# Fitting a helical minibinder to a phage dUTPase

This site on a dUTPase from an unclassified Caudoviricetes phage posed a mixed chemical problem. Its helices offered nonpolar side chains such as proline, isoleucine and phenylalanine, while the neighboring loops carried charges, small polar residues and backbone groups that ordinarily bond to water. A partner had to cover the greasy surface while accommodating the polar groups beside it.

The target sequence: MIEMNANLEEFFKKQQELDTFILESKGLELDNYRKNQLTLALFDEVCELLNKTRVHKFWSNKGMDEKAVLIEEYVDTWHFLLSVGNSLGVCTEHSGIISNRTFVEQFRAILFTMNDVFTPIGWTLVVSYWKGLGHMLGFTDDEVKDAYNRKYEINIQRQKEGY

The starting minibinder, 83 residues long: SSFEGLSPEEIEALKEESKGIAKALKGLAKWVKKKAEEAGGETAKDYEEIADEFLDLKDNVEDNPNLLEDLKKLKDKLEAVEQ

All structures and binding outcomes here came from computed models of the complex, and none was measured.

In the starting model, the binder's first helix set Ala13 against target Arg101 and Ile21 against target Ile98. Binder Glu17 also met Ile98 and hydrogen-bonded to target Tyr129. Further along, binder Leu28 covered target Pro120, Ile121 and Thr124, while binder Trp31 lay on target Val90 and Pro120 and hydrogen-bonded to the backbone of target Gly89. The second helix placed Phe54 on target Ile121. From the third, Leu68 reached target Phe112, Lys75 formed a salt bridge with target Asp116, and Leu78 rested on target Pro120.

Each variant added a pair of binder mutations to the running best, initially the starting design, so each outcome belonged to the pair.

## The first and third helices

Glu17Ile with Leu74Asp came out far behind in the prediction. The variant could not be placed reliably on the target, so its contacts were unknown. Isoleucine could not have kept the glutamate's hydrogen bond to target Tyr129, and aspartate put a charge where leucine had grazed the nonpolar target Ile121. Either could have been costly.

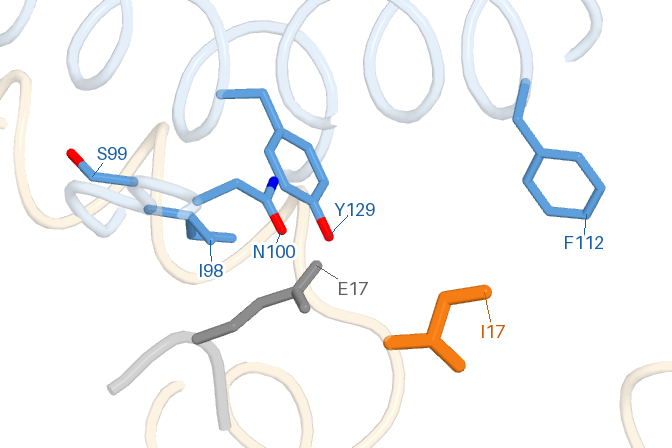
Glu17Ile laid onto the earlier design's pose, with the old side chain gray, the new one orange, and target residues including Ile98, Asn100 and Tyr129 blue. Each close-up shows one of several predicted models, with close polar atoms joined by dashes; the description keeps to bonds found in a majority of the models.

Predicted affinity was lower for Gly27Gln with Leu68Met. Binder Gly27 had only brushed target His94, and glutamine extended that faint contact to target Glu93 and Ser95. Methionine, meanwhile, scarcely reached target Phe112, where leucine had packed. The pair seemed to give up a snug contact without making another.

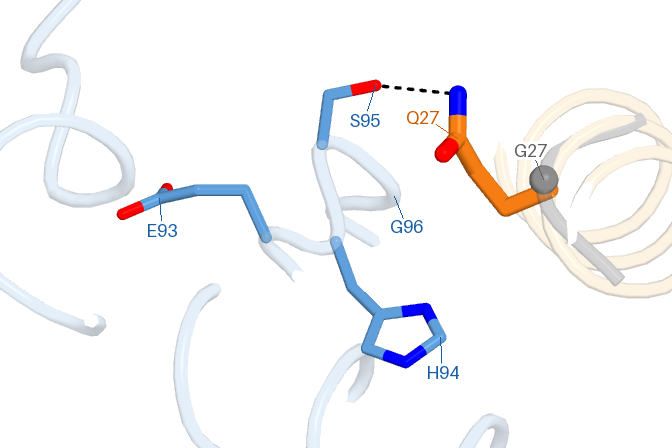
Gly27Gln beside target Glu93, His94, Ser95 and Gly96.

Lys23Tyr with Lys30Asn was predicted to be harmless but no improvement, and it was not kept. Tyrosine settled against target Gly96, in a loop that lysine had merely skimmed, while binder position 30 made no lasting contact in either form. An aromatic ring can lie flat on a glycine's exposed backbone, but here the added packing brought no net gain.

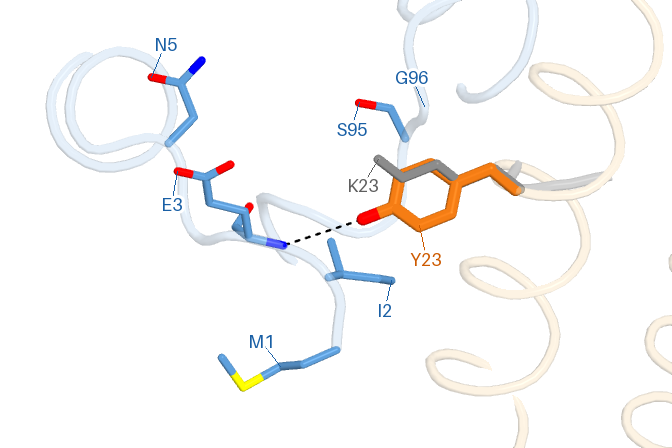
Lys23Tyr with target Ser95, Gly96 and the N-terminal Met1, Ile2, Glu3 and Asn5.

Glu17Asp with Leu78Trp was computed to be unfavorable. Aspartate kept the charge and the packing on target Ile98 but lost the hydrogen bond to target Tyr129, plausibly because it is one carbon shorter. Tryptophan, like leucine, sat on target Pro120. New contacts appeared near the binder's N-terminus, including a salt bridge from Glu10 to target Arg108, but the third helix lost its packing on target Phe112 and its salt bridge to target Asp116.

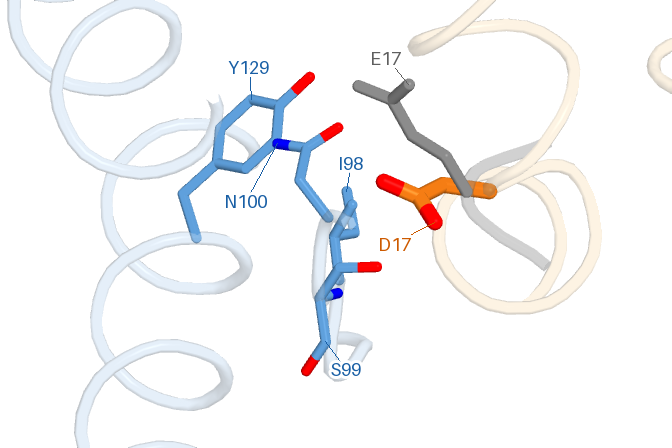
Glu17Asp near target Ile98, Ser99, Asn100 and Tyr129.

With Ala13Gln and Gly27Asn, predicted affinity was much lower. Glutamine retained alanine's contact with target Arg101 and added packing and a hydrogen bond to target Asn100. Asparagine stayed at the fringe of the target's His94 loop, and binder Leu68 no longer packed on target Phe112. These contacts did not explain so large a drop.

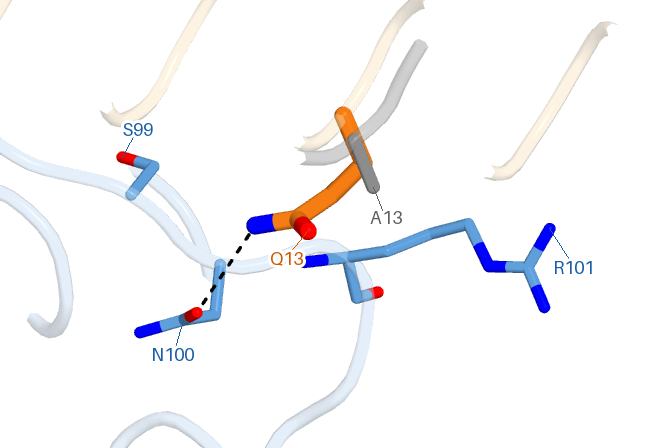
Ala13Gln alongside target Ser99, Asn100 and Arg101.

## Around target Pro120 and Ile121

Glu10Leu with Leu71Asn was predicted to be very harmful, and no dependable binding arrangement emerged. Binder Glu10 had lightly touched target Arg101, as binder Leu71 had target Ile121 and Leu125. The pair may have removed a useful charge attraction while putting a polar amide into greasy surroundings.

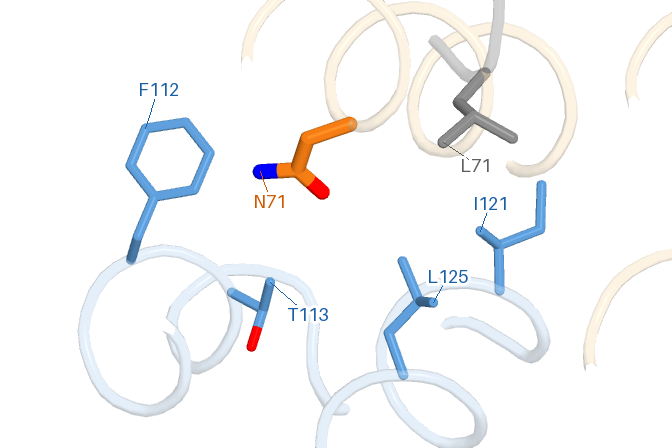
Leu71Asn laid onto the earlier design's pose, with target Phe112, Thr113, Ile121 and Leu125.

Lys30Tyr with Phe54Tyr came out behind in the prediction. Binder position 30 again stayed off the target. At position 54, adding a hydroxyl left the ring only glancing against target Ile121, and binder Leu28 lost its packing on target Thr124. The hydroxyl may have been awkward to accommodate beside a hydrocarbon side chain.

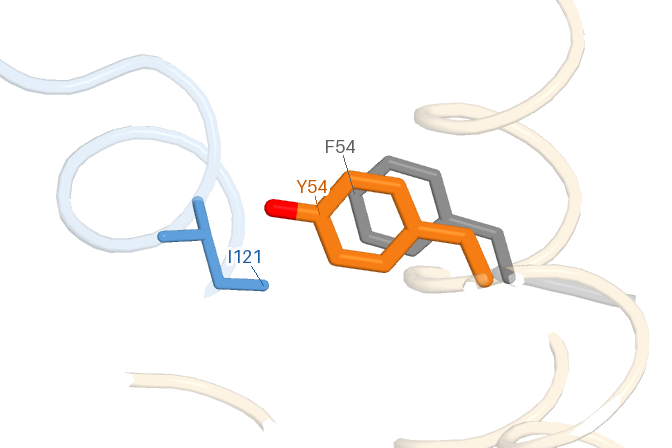
Phe54Tyr next to target Ile121.

Lys30Leu with Leu78Tyr was computed to be strongly unfavorable. The new leucine made no persistent target contact, and tyrosine took over the old leucine's place on target Pro120. With so little visible change, the contacts left the penalty unexplained.

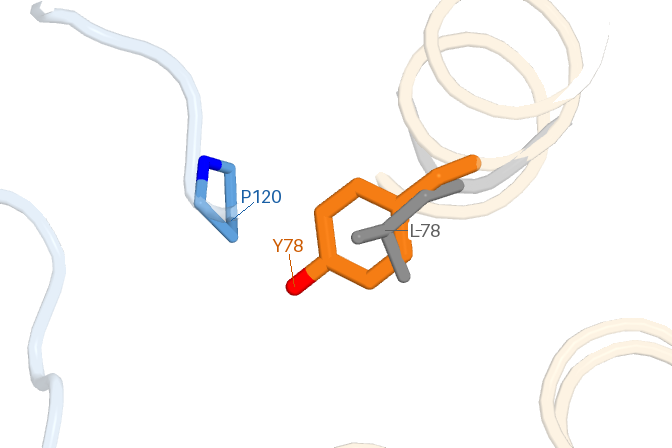
Leu78Tyr and target Pro120.

## The first helix and the target's long loop

Lys23Asp with Lys33Arg came out ahead in the prediction and became the running best. Aspartate only skirted target His94 and Gly96, much as lysine had, and binder position 33 held no steady contact before or after. Neither site explained the gain, although reversing a charge may have altered longer-range electrostatics. In this model, binder Trp31 also packed on target His94.

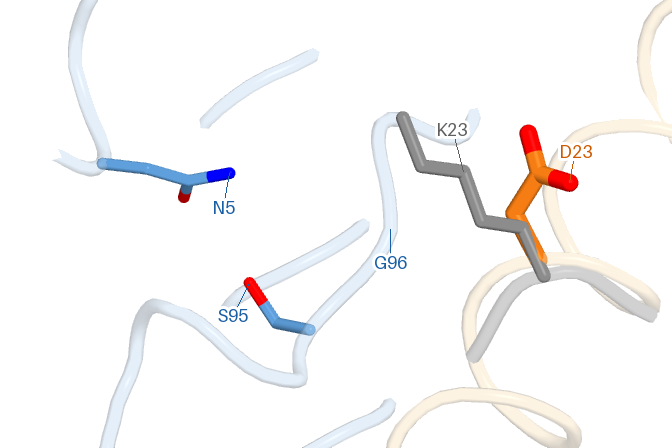
Lys23Asp near target Asn5, Ser95 and Gly96.

On that new background, Ile21Val with Leu28Ile lowered predicted affinity. Valine still met target Ile98, and isoleucine still covered target Ile121 and Thr124, but the binder shifted. Its Ser2 gained hydrogen bonds to target Asp116, while its Ala13, Glu17 and Trp31 lost their interactions with target Arg101, Tyr129 and His94, respectively. Small changes in side-chain length and branching apparently affected how the whole helix was seated.

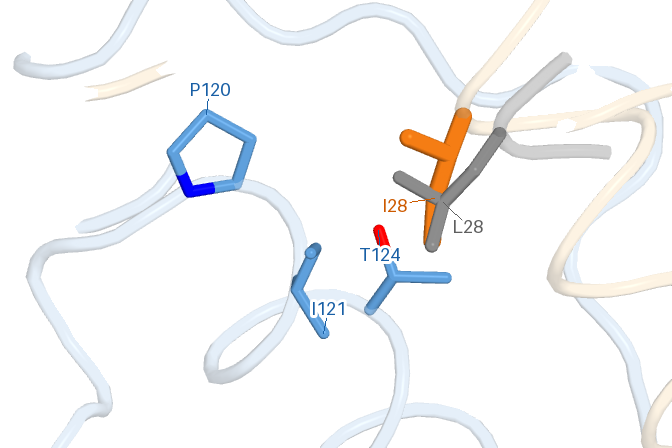
Leu28Ile facing target Pro120, Ile121 and Thr124.

Glu17Arg with Leu78Arg fell far behind in the prediction. Binder Arg17 packed on target Ile98 and hydrogen-bonded to target Asn100 in place of Tyr129. Binder Arg78 remained on target Pro120, whose ring offered nothing to balance its charge. The lost Tyr129 bond or the added positive charge may have outweighed new packing elsewhere on target Ser95 and Ile121.

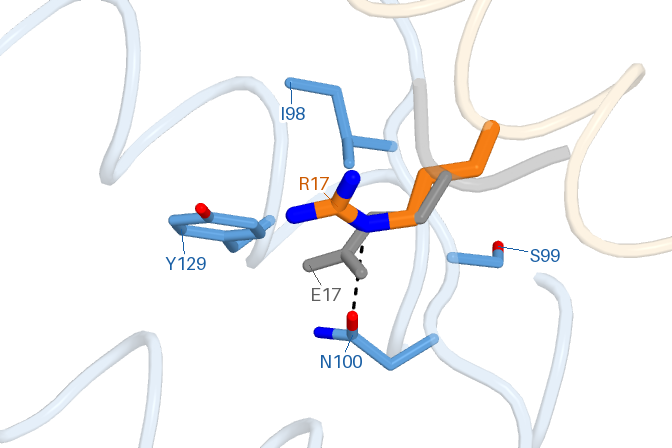
Glu17Arg with target Ile98, Ser99, Asn100 and Tyr129.

Ala24Arg with Trp31Asn was predicted to be severely harmful, leaving the binder's placement uncertain. Binder Ala24 had sat within light reach of both the target's His94 loop and the helix bearing target Thr124, Leu125 and Ser128, a space probably too tight for arginine. Asparagine, for its part, was likely too small to span target Val90, His94 and Pro120 and reach the Gly89 backbone as tryptophan had.

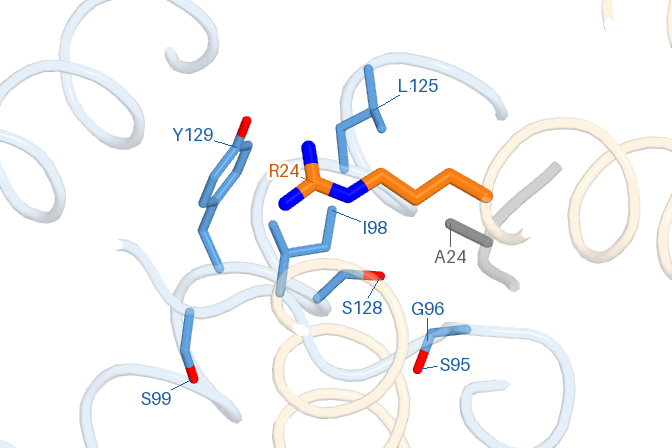
Ala24Arg laid onto the earlier design's pose, among target residues including Ser95, Gly96, Ile98, Leu125 and Ser128.

## The third helix and its neighbors

Predicted affinity was far lower with Leu28Ile and Leu74Phe. Isoleucine preserved the packing on target Ile121 and Thr124, whereas phenylalanine lost even the faint contact of binder Leu74 with Ile121. Binder Glu10 gained a salt bridge to target Arg101, but binder Glu17 lost its bond to target Tyr129. That bond disappeared in both variants containing Leu28Ile, which suggested a link without isolating one.

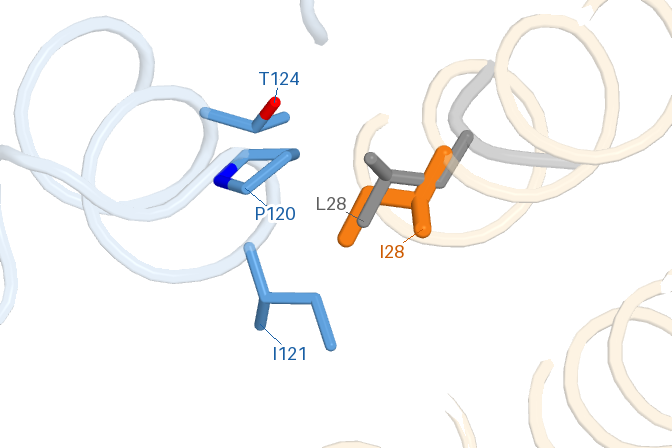
Leu28Ile beside target Pro120, Ile121 and Thor124.

Asp23Leu with Leu78Asn was computed to be highly unfavorable and gave no trustworthy model of the complex. It removed the negative charge near target His94 and Gly96 and replaced the leucine on target Pro120 with a polar amide. Losing that nonpolar cover was one plausible cause.

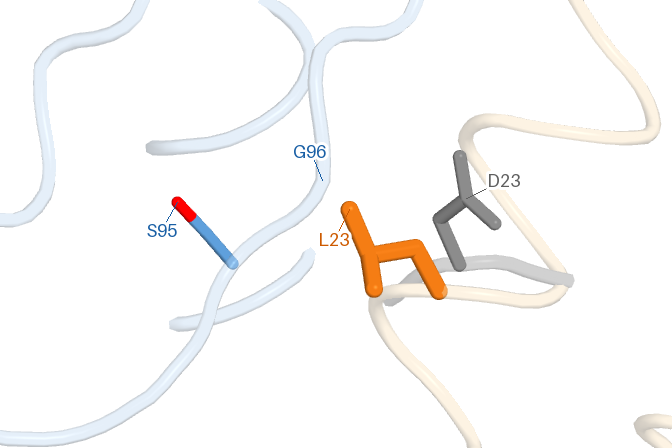
Asp23Leu near target Ser95 and Gly96.

Leu68Gln with Lys75Arg was predicted to be helpful, and both mutations were kept. Glutamine only grazed target Phe112, giving up leucine's packing. Arginine maintained lysine's salt bridge to target Asp116 and its contact with target Thr119, and it also packed against Asp116 itself. Its broad, flat guanidinium group suits a carboxylate and may have supplied the gain, though glutamine could have contributed too.

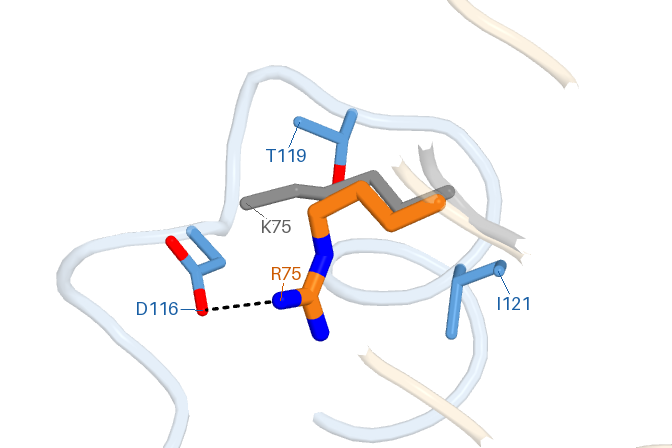
Lys75Arg with target Asp116, Thr119 and Ile121.

## The whole interface

The best design overall carried Lys23Asp, Lys33Arg, Leu68Gln and Lys75Arg. It came out ahead of the start in the prediction, with a confidently modelled interface.

Its sequence: SSFEGLSPEEIEALKEESKGIADALKGLAKWVRKKAEEAGGETAKDYEEIADEFLDLKDNVEDNPNLQEDLKKLRDKLEAVEQ

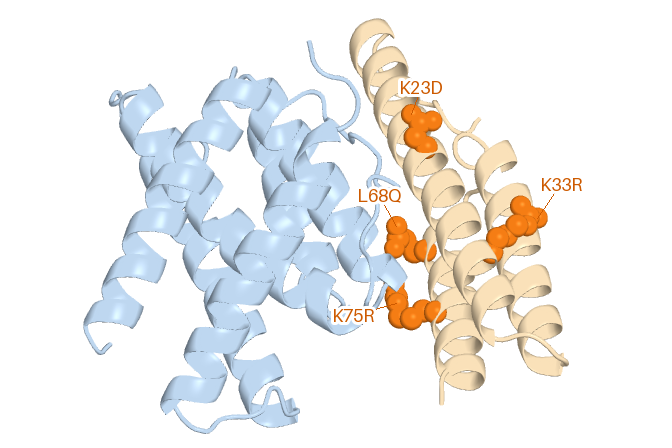
The final complex, with the target pale blue, the binder pale orange and the side chains that differ from the start as orange spheres.

The predictions favored keeping a closely fitted nonpolar center, with binder Leu28 and Phe54 on target Ile121, binder Leu78 on target Pro120, and binder Ile21 on target Ile98. Binder Trp31 supplied both a broad ring and a hydrogen bond to the target backbone, while positions 13 and 24 stayed small. Around that center, the favored design used binder Glu17 to reach target Tyr129 and binder Arg75 to pair with target Asp116. It also accommodated an acid at binder position 23 and an amide at 68.

Because mutations came in pairs, the warnings about individual binder positions remained inferences. The predictions disfavored variants that shortened Glu17 or removed its acid, made Leu78 aromatic, charged or polar, put polar groups at 71 or 74, or crowded position 24 while shrinking Trp31. Even conservative swaps at 21, 28 and 54 appeared only in variants that fell behind. Extra contacts alone were a poor guide: the predicted gains came from changes at the edges that left the nonpolar center and the bonds to target Tyr129 and Asp116 in place.